# Fitting a minibinder to a strand and helix of MbtK

This site on the bacterial lysine N-acyltransferase MbtK posed a mixed chemical problem. A strand offered backbone groups that needed hydrogen-bond partners, while the helix beside it presented a greasy surface ending in charged side chains. A binder had to cover the nonpolar surface without stranding the polar groups away from water.

Target sequence: MTAIALRRLTRSDLPLLSGWLRLPHVARWWNEDAAPAAVEARYGPSIDGSDPTEVFLILHGGRPVGFLQRYAFGDEPDYRAELEPVVHVSATDHSLDYFVGEPDALRRGVASGAVMLAVADLWREQPEAEHVVVPVHADNLASRRVLERAGFRLVAEGELEPDNPSDDRRHVVFRIDRHATSSTSDRNGRIAL

Starting 63-residue minibinder: MYSEEEAERLAEAIRHLLGGDTEEQRVVASYRDSAGRRVFDYASGARLIIDRDEGEIELSLPD

This is the structural model for those sequences.
Amino acid sequence: MTAIALRRLTRSDLPLLSGWLRLPHVARWWNEDAAPAAVEARYGPSIDGSDPTEVFLILHGGRPVGFLQRYAFGDEPDYRAELEPVVHVSATDHSLDYFVGEPDALRRGVASGAVMLAVADLWREQPEAEHVVVPVHADNLASRRVLERAGFRLVAEGELEPDNPSDDRRHVVFRIDRHATSSTSDRNGRIAL
Amino acid sequence: MYSEEEAERLAEAIRHLLGGDTEEQRVVASYRDSAGRRVFDYASGARLIIDRDEGEIELSLPD
């Protein structure tokens, strides 16, 4: 068994990210400019903390193989507003975007493990976060399988702006809820003082 | 840095993500490895490893 882990992105990682963004299986869905200056402009603020989006490398056996970002919908008000007709999210609900860059790490459960770690860590870091909500293009079958394996369920379908403008607008929305440890049932079902 | 209580909450969160409250997702062993990291083995064959000193977590999924 090879371990999956997350590590915070640093500037020394940006050349690797630039290389991954040029790969066809990444570029198909992650439609972003791979030039070094564009990658610095896009992700440098998150590394510095001036953009609250958290950015990570995905490690597999200690080797960098992919990327994951995590953010609160309250920090993305335009996206939250676009999503509202499809599914309601609170400001403290979070989302994820991710990919596996290294081709030899594909189809090994790496993205699913990274998503599980990101969600479990979020529950610890953000006590107010109740849901993680991830819209995915309807035809991105690989990403849908990643989320299903990570315990997410399909909760909505609707139209959103696609990341790749050549795609249609059909999206599905996956969600995972914080595992409830409610004490209210315990009070009603047991003697409480 | 992860307290023991935080480590146990992480292990429970991972169990839920692996499939909820089935017998196959229960934790079957918990121990420290030779490097002192906290390890949780799940009935499914998944493994969570927590390095408290580095604040790092690792997850291995069954094939």

All structures and outcomes here were computed, and none was measured in an experiment.

At the start, the binder's first helix laid L10, A13, I14, L17 and L18 over the target helix around M116, V119 and A120. Binder Y2 hydrogen-bonded to target D121, and binder E6 formed a salt bridge with target R124. The binder's fourth strand ran alongside the target's N-terminal strand, with a backbone hydrogen bond between binder L59 and target I4.

## 1. S60Q+L61I

The S60Q+L61I change was predicted to help binding, and this variant became the running best. In the binder's fourth strand, S60 had touched only target M1, whereas the longer glutamine also reached A3. Binder position 61 exchanged packing against target I4 for a backbone hydrogen bond with T2. Isoleucine favors extended backbones, so better strand pairing may have outweighed the loss of binder E12's contact with target H179, though neither mutation was tested alone.

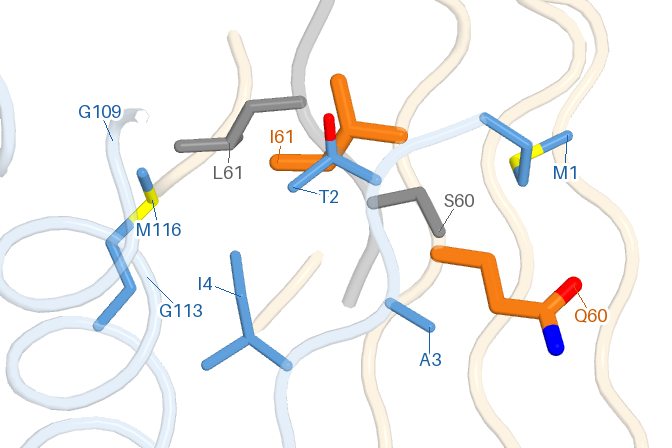
S60Q+L61I near target M1, T2, A3 and I4, with old side chains in gray, new ones in orange and target residues in blue. Dashes in these pictures mark polar contacts in a single prediction; some don't hold up in repeat predictions, and the text doesn't count them.

## 2. D21A+G55K

The D21A+G55K form of the binder was predicted to grip the target far less tightly and was dropped. Binder loop residue D21 had only grazed target S182, and alanine made no lasting contact. K55, like the glycine it replaced, merely brushed the target strand near L6 and R7. The salt bridge from binder E6 to target R124 disappeared, but the contacts at the mutated positions explained little.

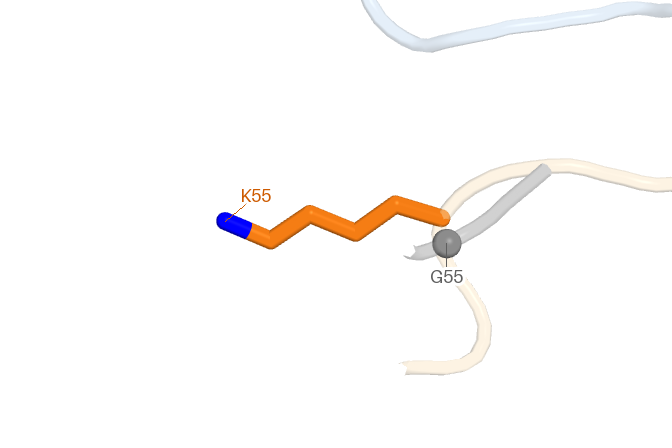
The binder's G55K mutation, with no target residue near enough to be drawn.

## 3. G55N+I61K

The G55N+I61K variant was computed to bind much less strongly than the running best. Yet binder N55 gained a backbone hydrogen bond with target R8, and K61 kept the one with target T2, so the contacts did not account for the loss. Giving up glycine's conformational freedom or isoleucine's strand preference may have strained the binder itself.

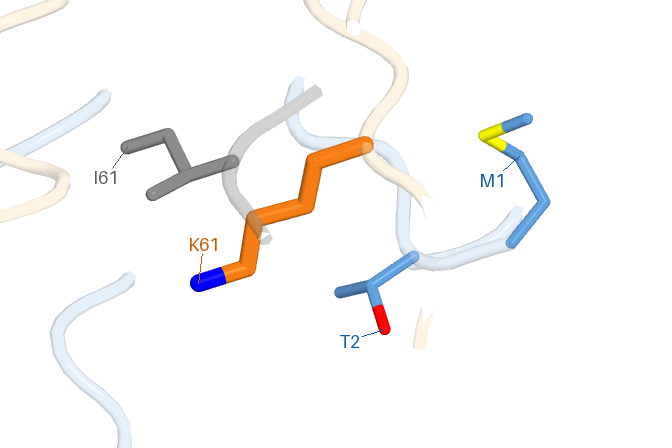
I61K beside target M1 and T2.

## 4. Y2V+D21E

The Y2V+D21E change hurt predicted binding. Near the binder's N terminus, valine still lay against target R124 but lacked tyrosine's hydrogen bond to target D121, and binder E6 lost its salt bridge. In the loop, E21 found no lasting partner. The large aromatic side chain may have helped organize this charged corner, although the loop mutation could have shared the blame.

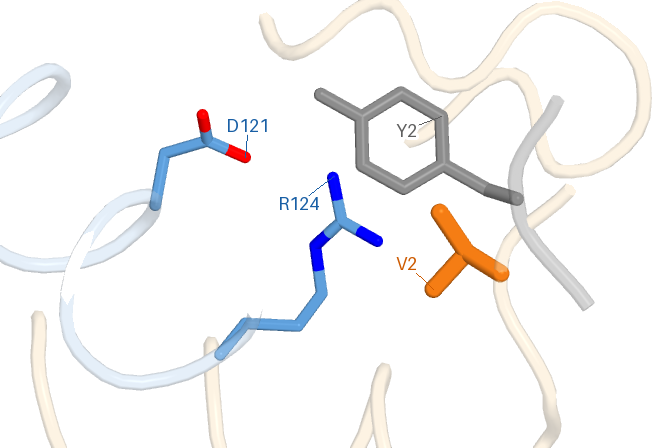
Y2V beside target D121 and R124.

## 5. Y2T+L59V

The Y2T+L59V form was expected to hold the target far more loosely, and it could not be placed reliably on the site. Binder L59 had paired with target I4 while its side chain rested on target L117, linking strand to helix. Valine may have been too short for that job, but the simultaneous removal of binder Y2 from target D121 and R124 left the cause open.

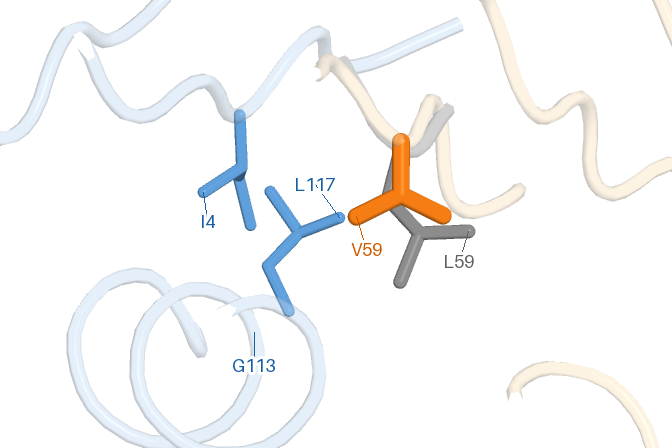
L59V with target I4, G113 and L117.

## 6. G55K+E56L

Assessed for binding, the G55K+E56L variant was predicted to be weaker than the running best. Binder L56 lay against target A5 and R7 just as the glutamate had, and K55 remained marginal. Removing an acid and adding a base beside a target arginine plausibly made the electrostatics less favorable, and the loss of glycine may again have mattered.

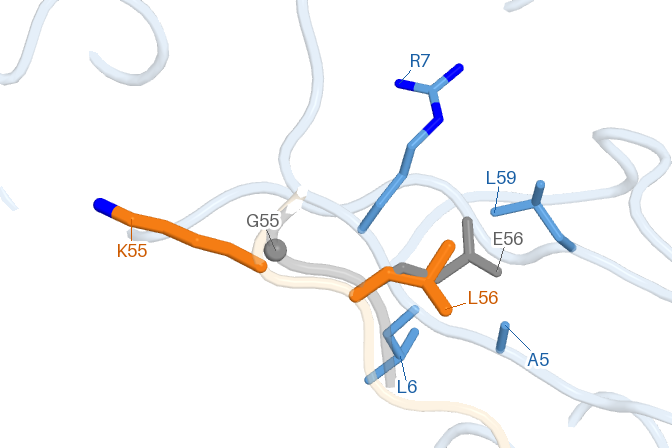
G55K+E56L near target A5, L6, R7 and L59.

## 7. E6D+R9Q

The E6D+R9Q change improved predicted binding, and both mutations were carried into the new running best. On the binder's first helix, D6 preserved the packing and salt bridge with target R124, while Q9 skimmed that residue as R9 had. With the contacts essentially unchanged, one possible reason was relief of repulsion between the arginines. The shorter aspartate may also have had less flexibility to give up.

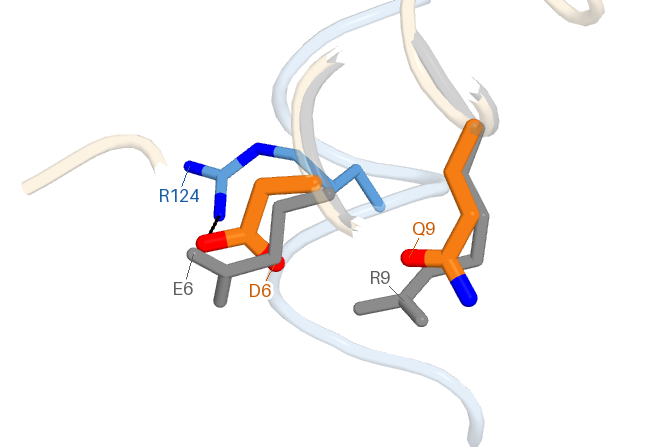
E6D+R9Q beside target R124.

## 8. L10K+E58M

The L10K+E58M form was modelled as gripping far less tightly, with no trustworthy bound arrangement. Binder L10 had sat against target A120 and D121, and E58 had lain across target A3 and A5. Lysine might have paired with D121, but burying its charge between the helices probably cost more than it returned. The methionine's contribution could not be separated.

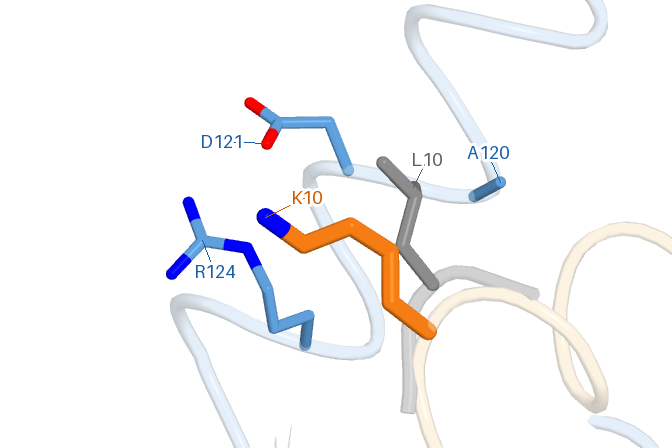
L10K, laid onto the earlier design's pose, with target A120, D121 and R124.

## 9. E58Q+I61P

The E58Q+I61P variant was predicted to bind less strongly than the running best. Binder Q58 retained the contacts with target A3 and A5. P61 touched target M1 but lost the backbone hydrogen bond to T2, and binder D63 lost its bond to T2 as well. Proline has no amide hydrogen and fits strands poorly, so the end of the pairing likely frayed.

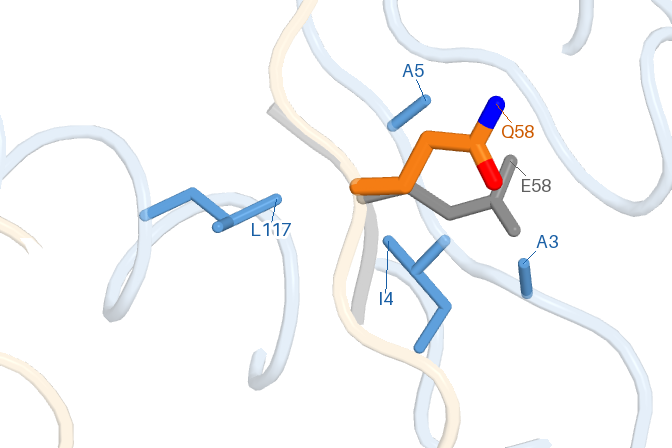
E58Q with target A3, I4, A5 and L117.

## 10. E58W+L59F

The E58W+L59F change badly hurt predicted binding, and no dependable complex emerged. Binder E58 had covered target A3 and A5, while L59 had pointed toward target L117. Neighboring strand residues face opposite ways, so the rings added bulk on both faces and may have kept the backbones from pairing.

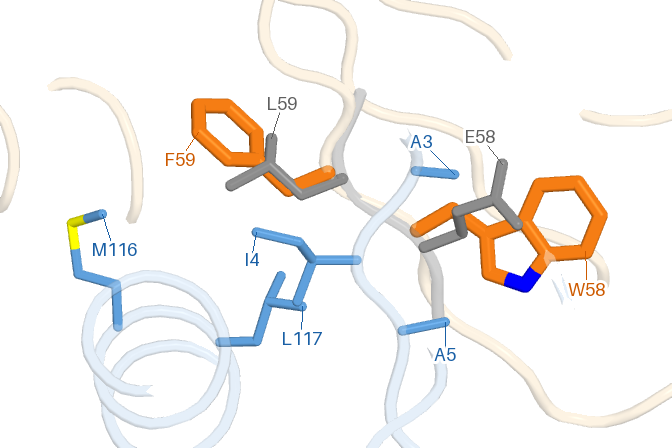
E58W+L59F with target A3, I4, A5, M116 and L117.

## 11. Y2S+I57F

The Y2S+I57F form was computed to grip much more weakly, and its position on the target was uncertain. Binder I57 had made a backbone hydrogen bond with target L6 and nestled against L117 and D121. Phenylalanine may have crowded that junction, while serine lacked the reach that had brought binder Y2 to target D121 and R124.

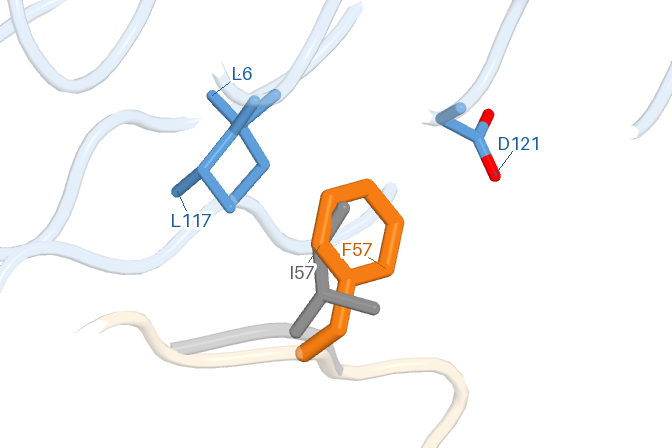
I57F with target L6, L117 and D121.

## 12. Q9E+H16P

The Q9E+H16P variant was predicted to bind about as strongly as the running best and was not kept. Binder E9 settled against target R124, a suitable neighbor for an acid, while P16 gave up histidine's contact with target H179. Gain and loss may have cancelled, although proline within a helix would ordinarily be costly.

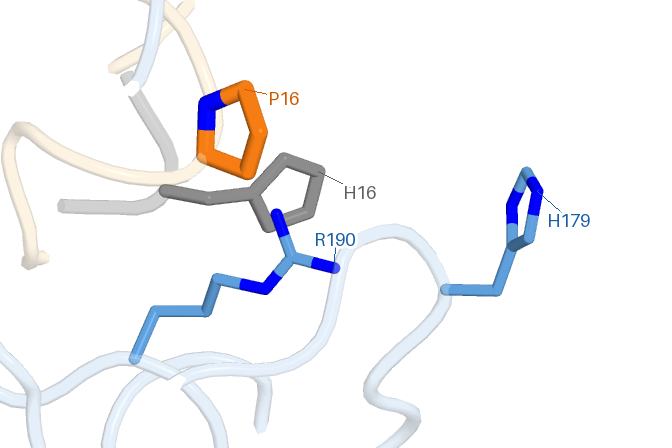
H16P near target H179 and R190.

## 13. D6E+H16L

The D6E+H16L change sharply reduced predicted binding. Binder E6 scarcely reached target R124, losing aspartate's salt bridge, and L16 made no lasting contact with target H179. Since the previous variant had tolerated losing H179, the salt bridge seemed the likelier cause. Still, glutamate had formed that bridge in earlier designs, so its length alone was not an explanation.

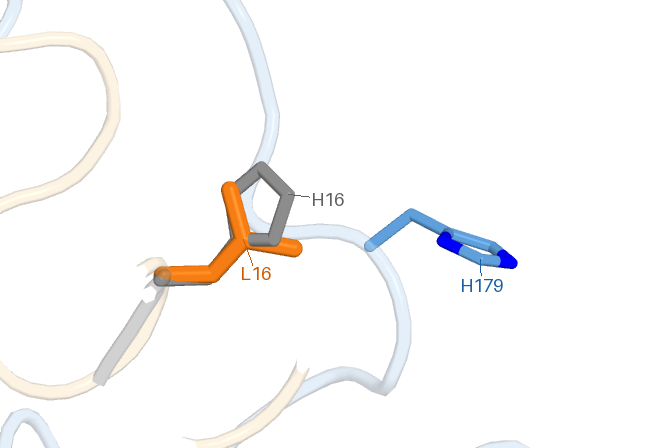
H16L near target H179.

## 14. I57R+I61M

The I57R+I61M form was expected to grip the target less tightly. Binder R57 gained a salt bridge with target D121 but surrendered the backbone hydrogen bond to L6 and the packing against L117. Binder M61 stayed paired with target T2 and also reached M116. The new ion pair apparently did not repay the lost strand pairing and nonpolar contact.

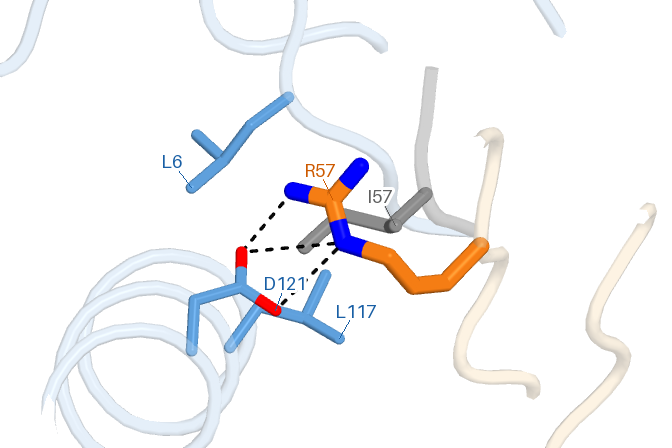
I57R with target L6, L117 and D121.

## 15. I14F+I61H

The I14F+I61H variant was computed to bind far less strongly than the running best, and its binding mode was unresolved. Binder I14 had fitted against target L117 and A120, where a rigid ring may have wedged the helices apart. Histidine could also have weakened the pairing that binder I61 had made with target T2.

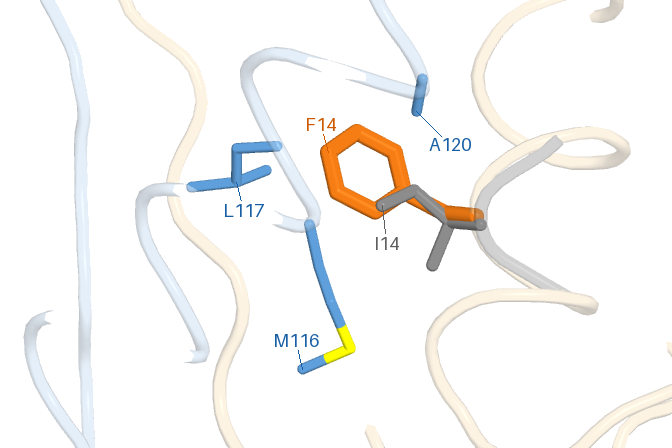
I14F, laid onto the earlier design's pose, with target M116, L117 and A120.

## 16. L10I+I14L

The L10I+I14L change was predicted to help binding, and the variant became the running best. Binder position 10 shifted from target A120 and D121 to R124, while position 14 exchanged target L117 for M116 and kept A120. Binder A13 also reached target W123, although Y2 lost its hydrogen bond to target D121 and I57 its packing there. Both mutations preserved size and hydrophobicity, suggesting that the altered branching seated the helix better.

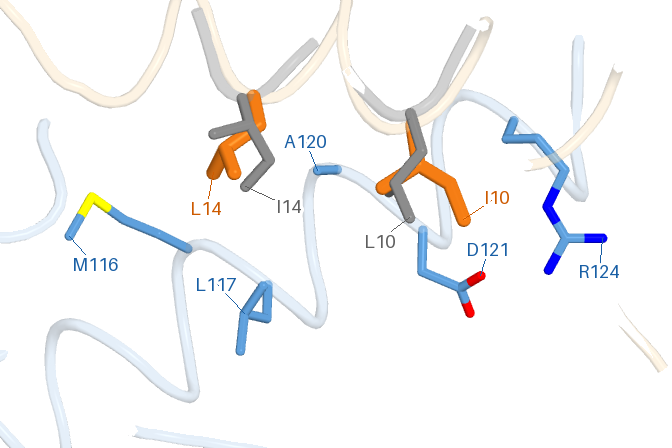
L10I+I14L with target M116, L117, A120, D121 and R124.

## The resulting design

The best design overall carried E6D+R9Q+L10I+I14L+S60Q+L61I. It was predicted to bind far better than the starting design, with a confidently modelled interface.

Final sequence: MYSEEDAEQIAEALRHLLGGDTEEQRVVASYRDSAGRRVFDYASGARLIIDRDEGEIELQIPD

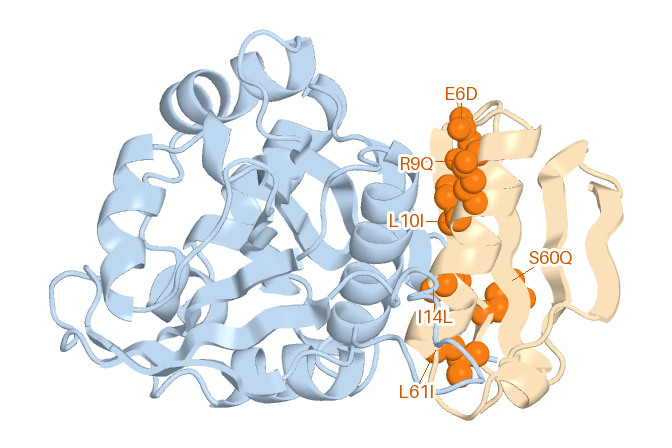
The final complex, with the target in pale blue, the binder in pale orange and side chains that differ from the start as orange spheres.

## What this target wants from a binder

The predictions favored a binder strand whose residues 57, 59 and 61 paired through the backbone with target L6, I4 and T2. Isoleucine at 57 and leucine at 59 also covered target L117, while glutamine at 60 and isoleucine at 61 suited the strand's end.

On the binder helix, they favored aliphatic side chains: leucines at 14, 17 and 18 over the target's M116, V119 and A120 patch, and alanine at 13 against target A120 and W123. Target R124 was best met by an acid at binder position 6, surrounded by Y2, I10 and a neutral or acidic residue at 9.

The predictions disfavored variants with aromatic rings at binder positions 14, 57 or 59, positive charges at 10 or 57, proline at 61, or replacements of Y2, D21 or G55. Because mutations always came in pairs, each of these preferences remained an inference.